Side-chain swaps in a nanobody against a Uma2 family endonuclease

The target was a Uma2 family endonuclease from Cytophagales: METLVAPLLSDYEADRRKPMPSKNHAFIQMRISGTLFSCYASQFTILPEIRIEITGSDYTPDICIYPLIPFDSRHDEIRMTELPLTAIEILSPTQSVEELVAKFEVYFGAGVRSGWLVQPALQTIFLLTPDQKISVFHDELLVDPTTGIELNLSEVFQ

The starting nanobody, numbered sequentially rather than by an antibody scheme, was: EVQLVESGGGVVQPGGSLRLSCAASGSTFESIESAWYRQAPGKQRELVALINIFGSITSADSVKGRFTISRVNAKDTVYLQMNSLRPEDTALYYCYMLLFIDGSARNYWGQGTLVTVSS

In silico complex, binder last:
Amino acid sequence: METLVAPLLSDYEADRRKPMPSKNHAFIQMRISGTLFSCYASQFTILPEIRIEITGSDYTPDICIYPLIPFDSRHDEIRMTELPLTAIEILSPTQSVEELVAKFEVYFGAGVRSGWLVQPALQTIFLLTPDQKISVFHDELLVDPTTGIELNLSEVFQ
Amino acid sequence: EVQLVESGGGVVQPGGSLRLSCAASGSTFESIESAWYRQAPGKQRELVALINIFGSITSADSVKGRFTISRVNAKDTVYLQMNSLRPEDTALYYCYMLLFIDGSARNYWGQGTLVTVSS
């Protein structure tokens, strides 16, 4: 009997380098994206589930924050070569914190300026920067100094 | 300390042109976004045109095809070329920049330059 090493992710999930969203992951992803859009749509472009290219590899952060980019229905991009200012990763039940930290290290090496690691079970967001400083936000206003973006966590975890 | 210096406002007849300029001076910085906003009497400030660090441009529908934002030397001077001016373009025009300095970003605003379009 051959013993197979089952992948942690399906083929589709491996191509995206992340699992399919759980209920809470999807809930949080929508709340963060919607709140950021409501507050910052005139200053930043909020792109959930966008594919970004880093040194020939593709990544799909849960949410990317870009400088303001116009919508242009005649010119679409299926893969961003420009990096976001901020990448947001929401921990799924089948992921580890170590896996997300490794992704952020790749993002920072390429030029992403901040990372938000969202831990739904703890209702907490960890803000990471390339200098390996971590700021922890729970039941308070998140402030990202690299963009000036503020996020009220009560609007995310309700 | 970073300062934004605006110029180019004035009085012009309908159909005329003006070119606004805004120069950022002070310390070394990286411009994430540069923009022109305007505010007419009794109205809220609105975005006119924005150019981001990637060179992508966002413009208000009311000025598309007439106003063009551009920048020189990547980051320290931004222009607004205003053609086919209309009386409704009369407003105080503000330069805006989102500047990244030493790991932090801050919003900077100019004092405003008045554009008046009248016969």

All structures and outcomes reported here were computed with a structural model and, though plausible, have not been checked by experiment.

Round 1 swapped A to S at position 105, in the binder's CDR3, and the variant came out far behind in the prediction. The alanine had rested against target T147, with a backbone hydrogen bond to target P145. With serine the model found no reliable binding pose, suggesting that an added hydroxyl was poorly accommodated in this setting. The starting design remained the incumbent.

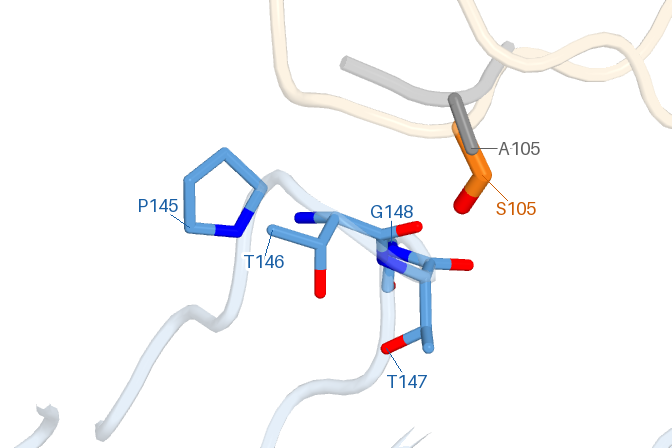
A to S at position 105, overlaid on the earlier pose, with the old side chain gray, the new one orange and target P145, T146, T147 and G148 blue. Each close-up shows one of several predicted models, with close polar atoms joined by dashes; the text follows the consensus of the predictions, so the two can differ.

Round 2, E to S at position 33 in CDR1, was strongly disfavored by the calculation. The glutamate had lain against target P67 and hydrogen-bonded to the backbone of target L68. Serine was probably too short to do the same, and the variant could not be placed with confidence.

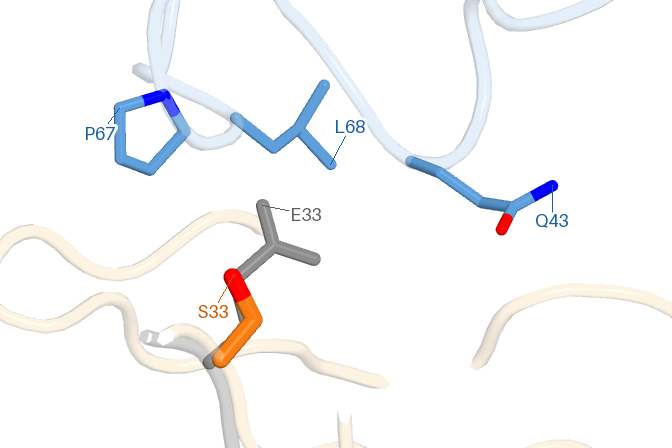
E to S at position 33, with target Q43, P67 and L68.

In round 3, T to I at position 58 in CDR2 gave a far better predicted binder. Threonine had touched only target L68, whereas isoleucine covered L68, I69 and P70, a nonpolar stretch of loop that plausibly suited the larger, hydrophobic side chain. Binder S56 also gained contact with target P70, and binder E33 with target L68, while binder N52 lost its contact with target P67. The backbone bond of binder A105 moved from target P145 to T146. This variant became the incumbent.

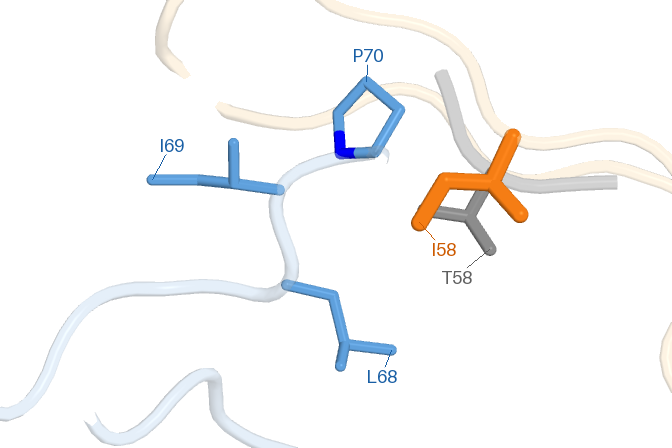
T to I at position 58, with target L68, I69 and P70.

Round 4 changed S to Y at position 56 in CDR2, leaving the nanobody much less likely to bind, by the model. The small serine had fitted against target P70. No dependable pose emerged with tyrosine, perhaps because its ring lacked room there.

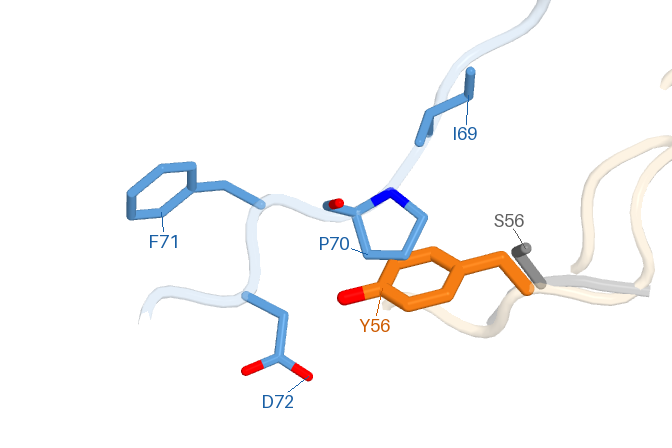
S to Y at position 56, overlaid on the earlier pose, with target I69, P70, F71 and D72.

With E to S at position 30 in CDR1, round 5 came out behind in the prediction. The glutamate had formed a salt bridge with target R113, which the short, neutral serine hardly reached. Loss of that charge pair was the likely cause, although the backbone bond of binder A105 also shifted back to target P145.

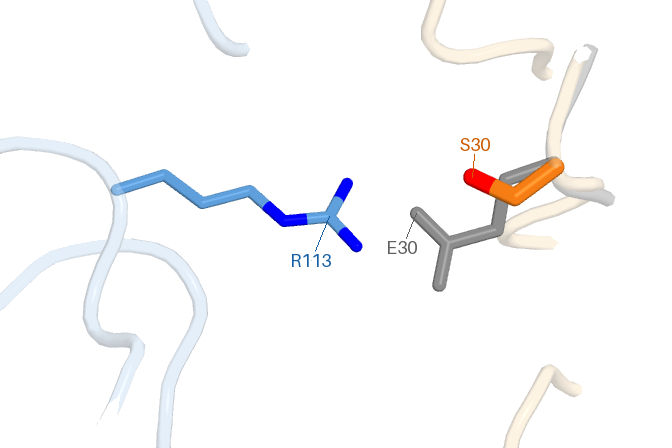
E to S at position 30, with target R113.

Round 6 tried E to L at position 33 and produced a far poorer predicted binder. Glutamate had contacted target P67 and L68 and bonded to the L68 backbone, while leucine left the pose uncertain. Its side chain cannot form hydrogen bonds, so this result and round 2 suggested a need for both reach and a polar tip.

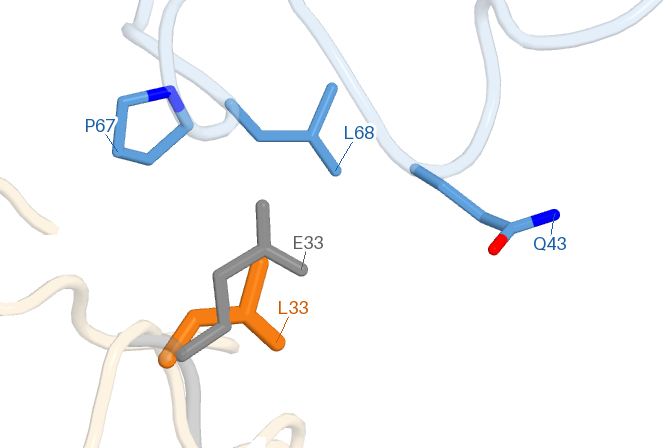
E to L at position 33, overlaid on the earlier pose, with target Q43, P67 and L68.

In round 7, F to A at position 54 in CDR2 was heavily disfavored by the calculation. The phenyl ring had nestled against target Y66, P67 and E82. A methyl group presumably could not replace that broad surface, and the model settled on no convincing complex.

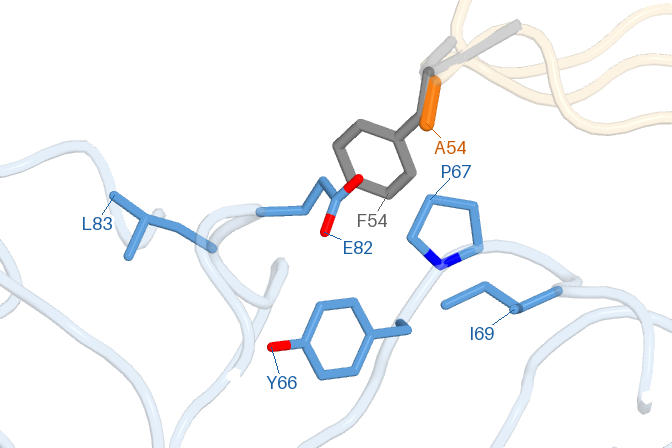
F to A at position 54, overlaid on the earlier pose, with target Y66, P67, I69, E82 and L83.

Round 8 combined N to H at position 52 in CDR2 with A to S at position 105, and the pair fell far behind in the prediction. Binder N52 had hydrogen-bonded to the backbone of target L68, and binder A105 had engaged target T146 and T147. The variant had no reliable pose, and the loss could not be assigned to either swap.

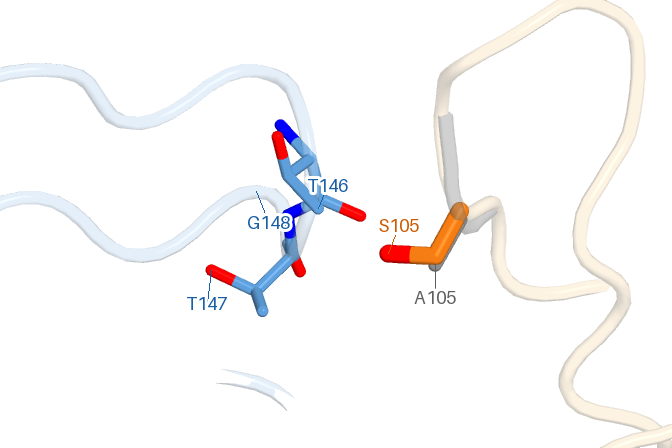
A to S at position 105, overlaid on the earlier pose, with target T146, T147 and G148.

Round 9, G to N at position 103 in CDR3, came out about level with the incumbent in the prediction. Both residues merely grazed target P145 and T146, consistent with a peripheral position. Binder E33 lost its packing against target L68, and the bond from binder A105 moved to target P145, with little net effect. The swap was not kept.

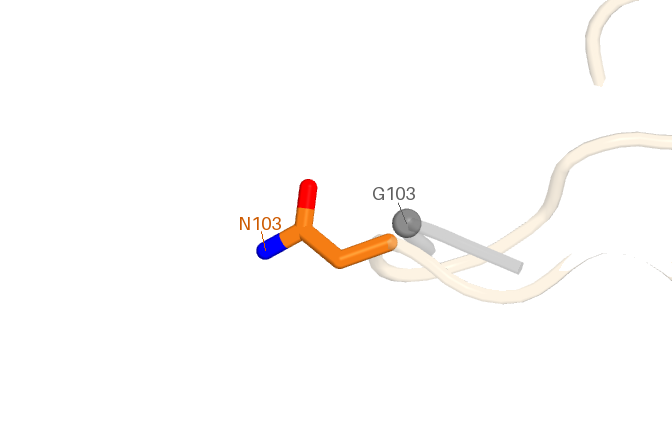
G to N at position 103, with no target residue near enough to draw.

Round 10 swapped I to D at position 32 in CDR1, which made binding far less likely, by the model. Isoleucine had sat against the nonpolar target residues P67 and L85. Burying a carboxylate there would probably be costly, even with target R113 nearby, and no trustworthy pose was found.

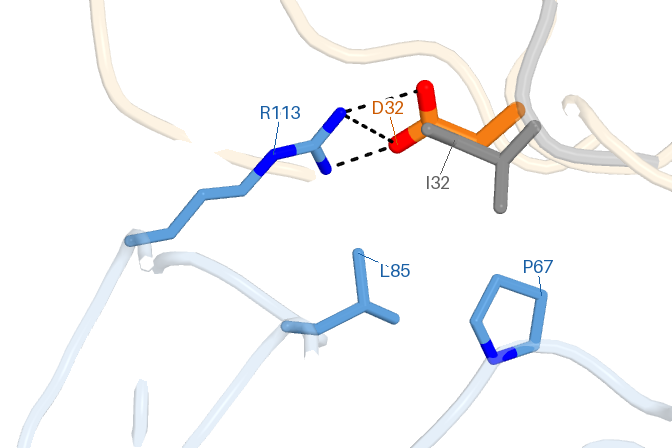
I to D at position 32, with target P67, L85 and R113.

In round 11, N to L at position 107 in CDR3 yielded a much poorer predicted binder. The asparagine had only brushed target Q43, yet the leucine variant could not be confidently positioned. So slight a contact did not explain the loss.

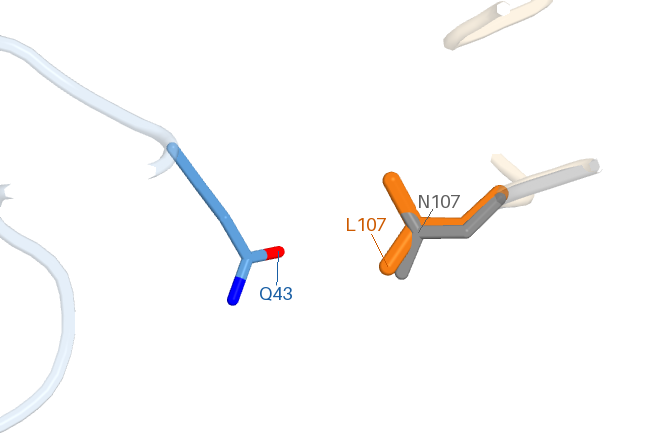
N to L at position 107, overlaid on the earlier pose, with target Q43.

Round 12 changed L to M at position 98 in CDR3, and the calculation favored it. Both side chains pressed against target F44, so the gain may have come from the longer, more flexible methionine fitting the aromatic ring better. The swap joined I58 in the incumbent.

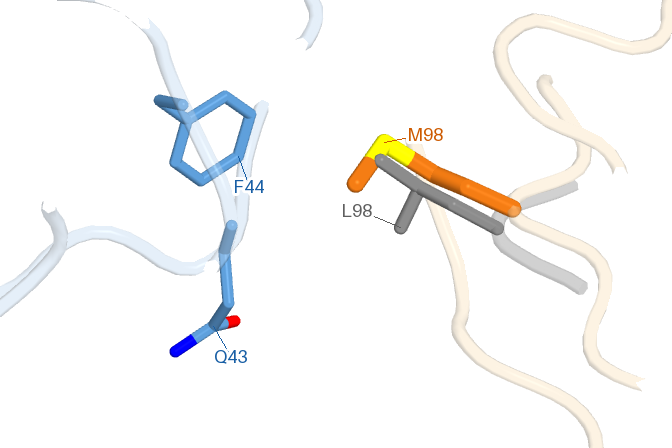
L to M at position 98, with target Q43 and F44.

Round 13, M to V at position 98, finished far behind the new incumbent in the prediction. Valine is hydrophobic but short, and it kept no consistent contact with F44 or any other target residue. Binder A105 lost its bond to target T146 and binder E33 its packing against target L68, although binder N52 regained target P67. Reach appeared to matter here.

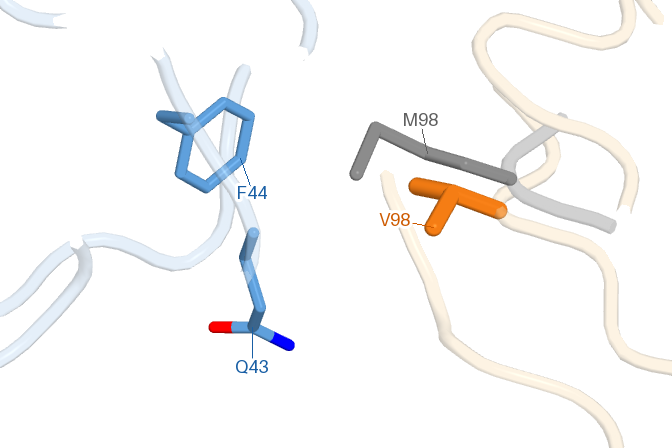
M to V at position 98, with target Q43 and F44.

In round 14, M to N at position 98 was strongly disfavored by the calculation. Methionine's contact with target F44 gave way to an unresolved pose. Taken together, the four residues seen here suggested that the ring needed a partner both long and nonpolar.

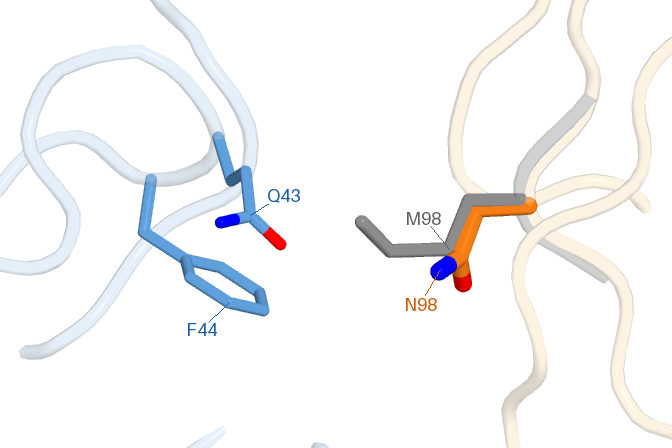
M to N at position 98, overlaid on the earlier pose, with target Q43 and F44.

Round 15 tried I to Q at position 57 in CDR2, giving a poorer predicted binder. Each residue made only glancing contact with target P70, so the contacts offered no explanation. The incumbent was retained.

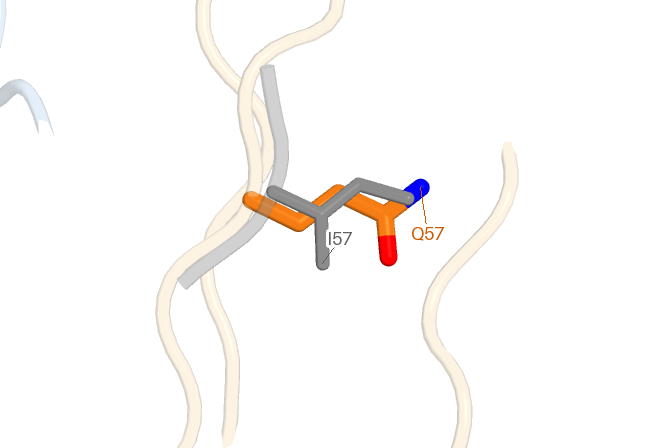
I to Q at position 57, with no target residue near enough to draw.

Round 16 combined E to Q at position 33 with A to S at position 105, and the pair came out ahead in the prediction. Glutamine kept the contact with target P67 and the bond to the L68 backbone, lost the packing against L68, and added a bond to the backbone of target Q43. It matches glutamate in length, but its amide can donate hydrogen bonds as well as accept them. Where binder A105 had bonded only to target T146, S105 made backbone bonds with both P145 and T146, bonded again to the T146 backbone and lay against T147. Binder N107 also gained a hydrogen bond to target Q43.

Both swaps were kept, and neither could be credited alone. Serine at position 105 had been present in the heavily disfavored variants of rounds 1 and 8, so its effect probably depended on the surrounding sequence.

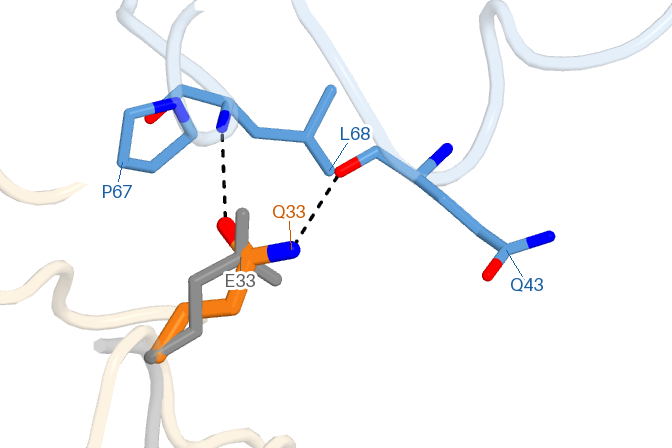
E to Q at position 33, with target Q43, P67 and L68.

The best design overall carried Q33, I58, M98 and S105. It had a confidently modelled interface and was a far better predicted binder than the starting nanobody. Its sequence was: EVQLVESGGGVVQPGGSLRLSCAASGSTFESIQSAWYRQAPGKQRELVALINIFGSIISADSVKGRFTISRVNAKDTVYLQMNSLRPEDTALYYCYMMLFIDGSSRNYWGQGTLVTVSS

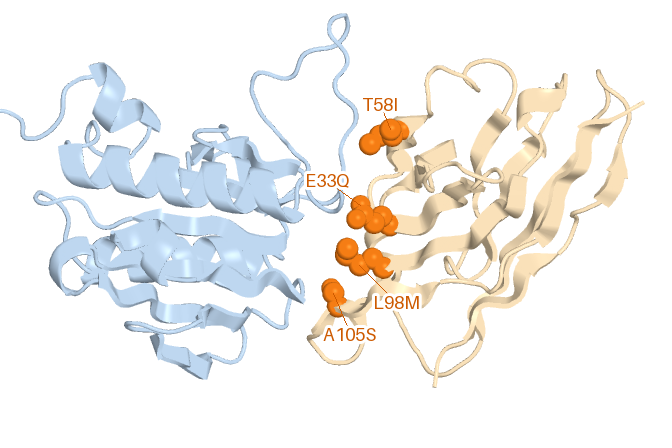
The final complex, with the target pale blue, the binder pale orange and the side chains that differ from the start as orange spheres.

The predictions favored a binder that covered the target's Y66 to P70 stretch with nonpolar side chains: isoleucine at positions 32 and 58, an aromatic ring at 54, and leucine at 50, which was never varied. Target F44 was best met by a long hydrophobic residue at binder position 98, preferably methionine, while binder F100, also unvaried, lay against target R113 and T146. The favored polar contacts were an acid at position 30 for target R113, a long hydrogen-bonding residue at 33 and asparagine at 52 for the target's backbone, and asparagine at 107 for target Q43. Serine at 105 suited the target's P145 to T147 loop only in the design that also held Q33 and M98. The calculation disfavored shortening the side chains at binder positions 30, 33, 54 or 98, and likewise a negative charge at 32, bulk at 56, glutamine at 57, and leucine at 33 or 107.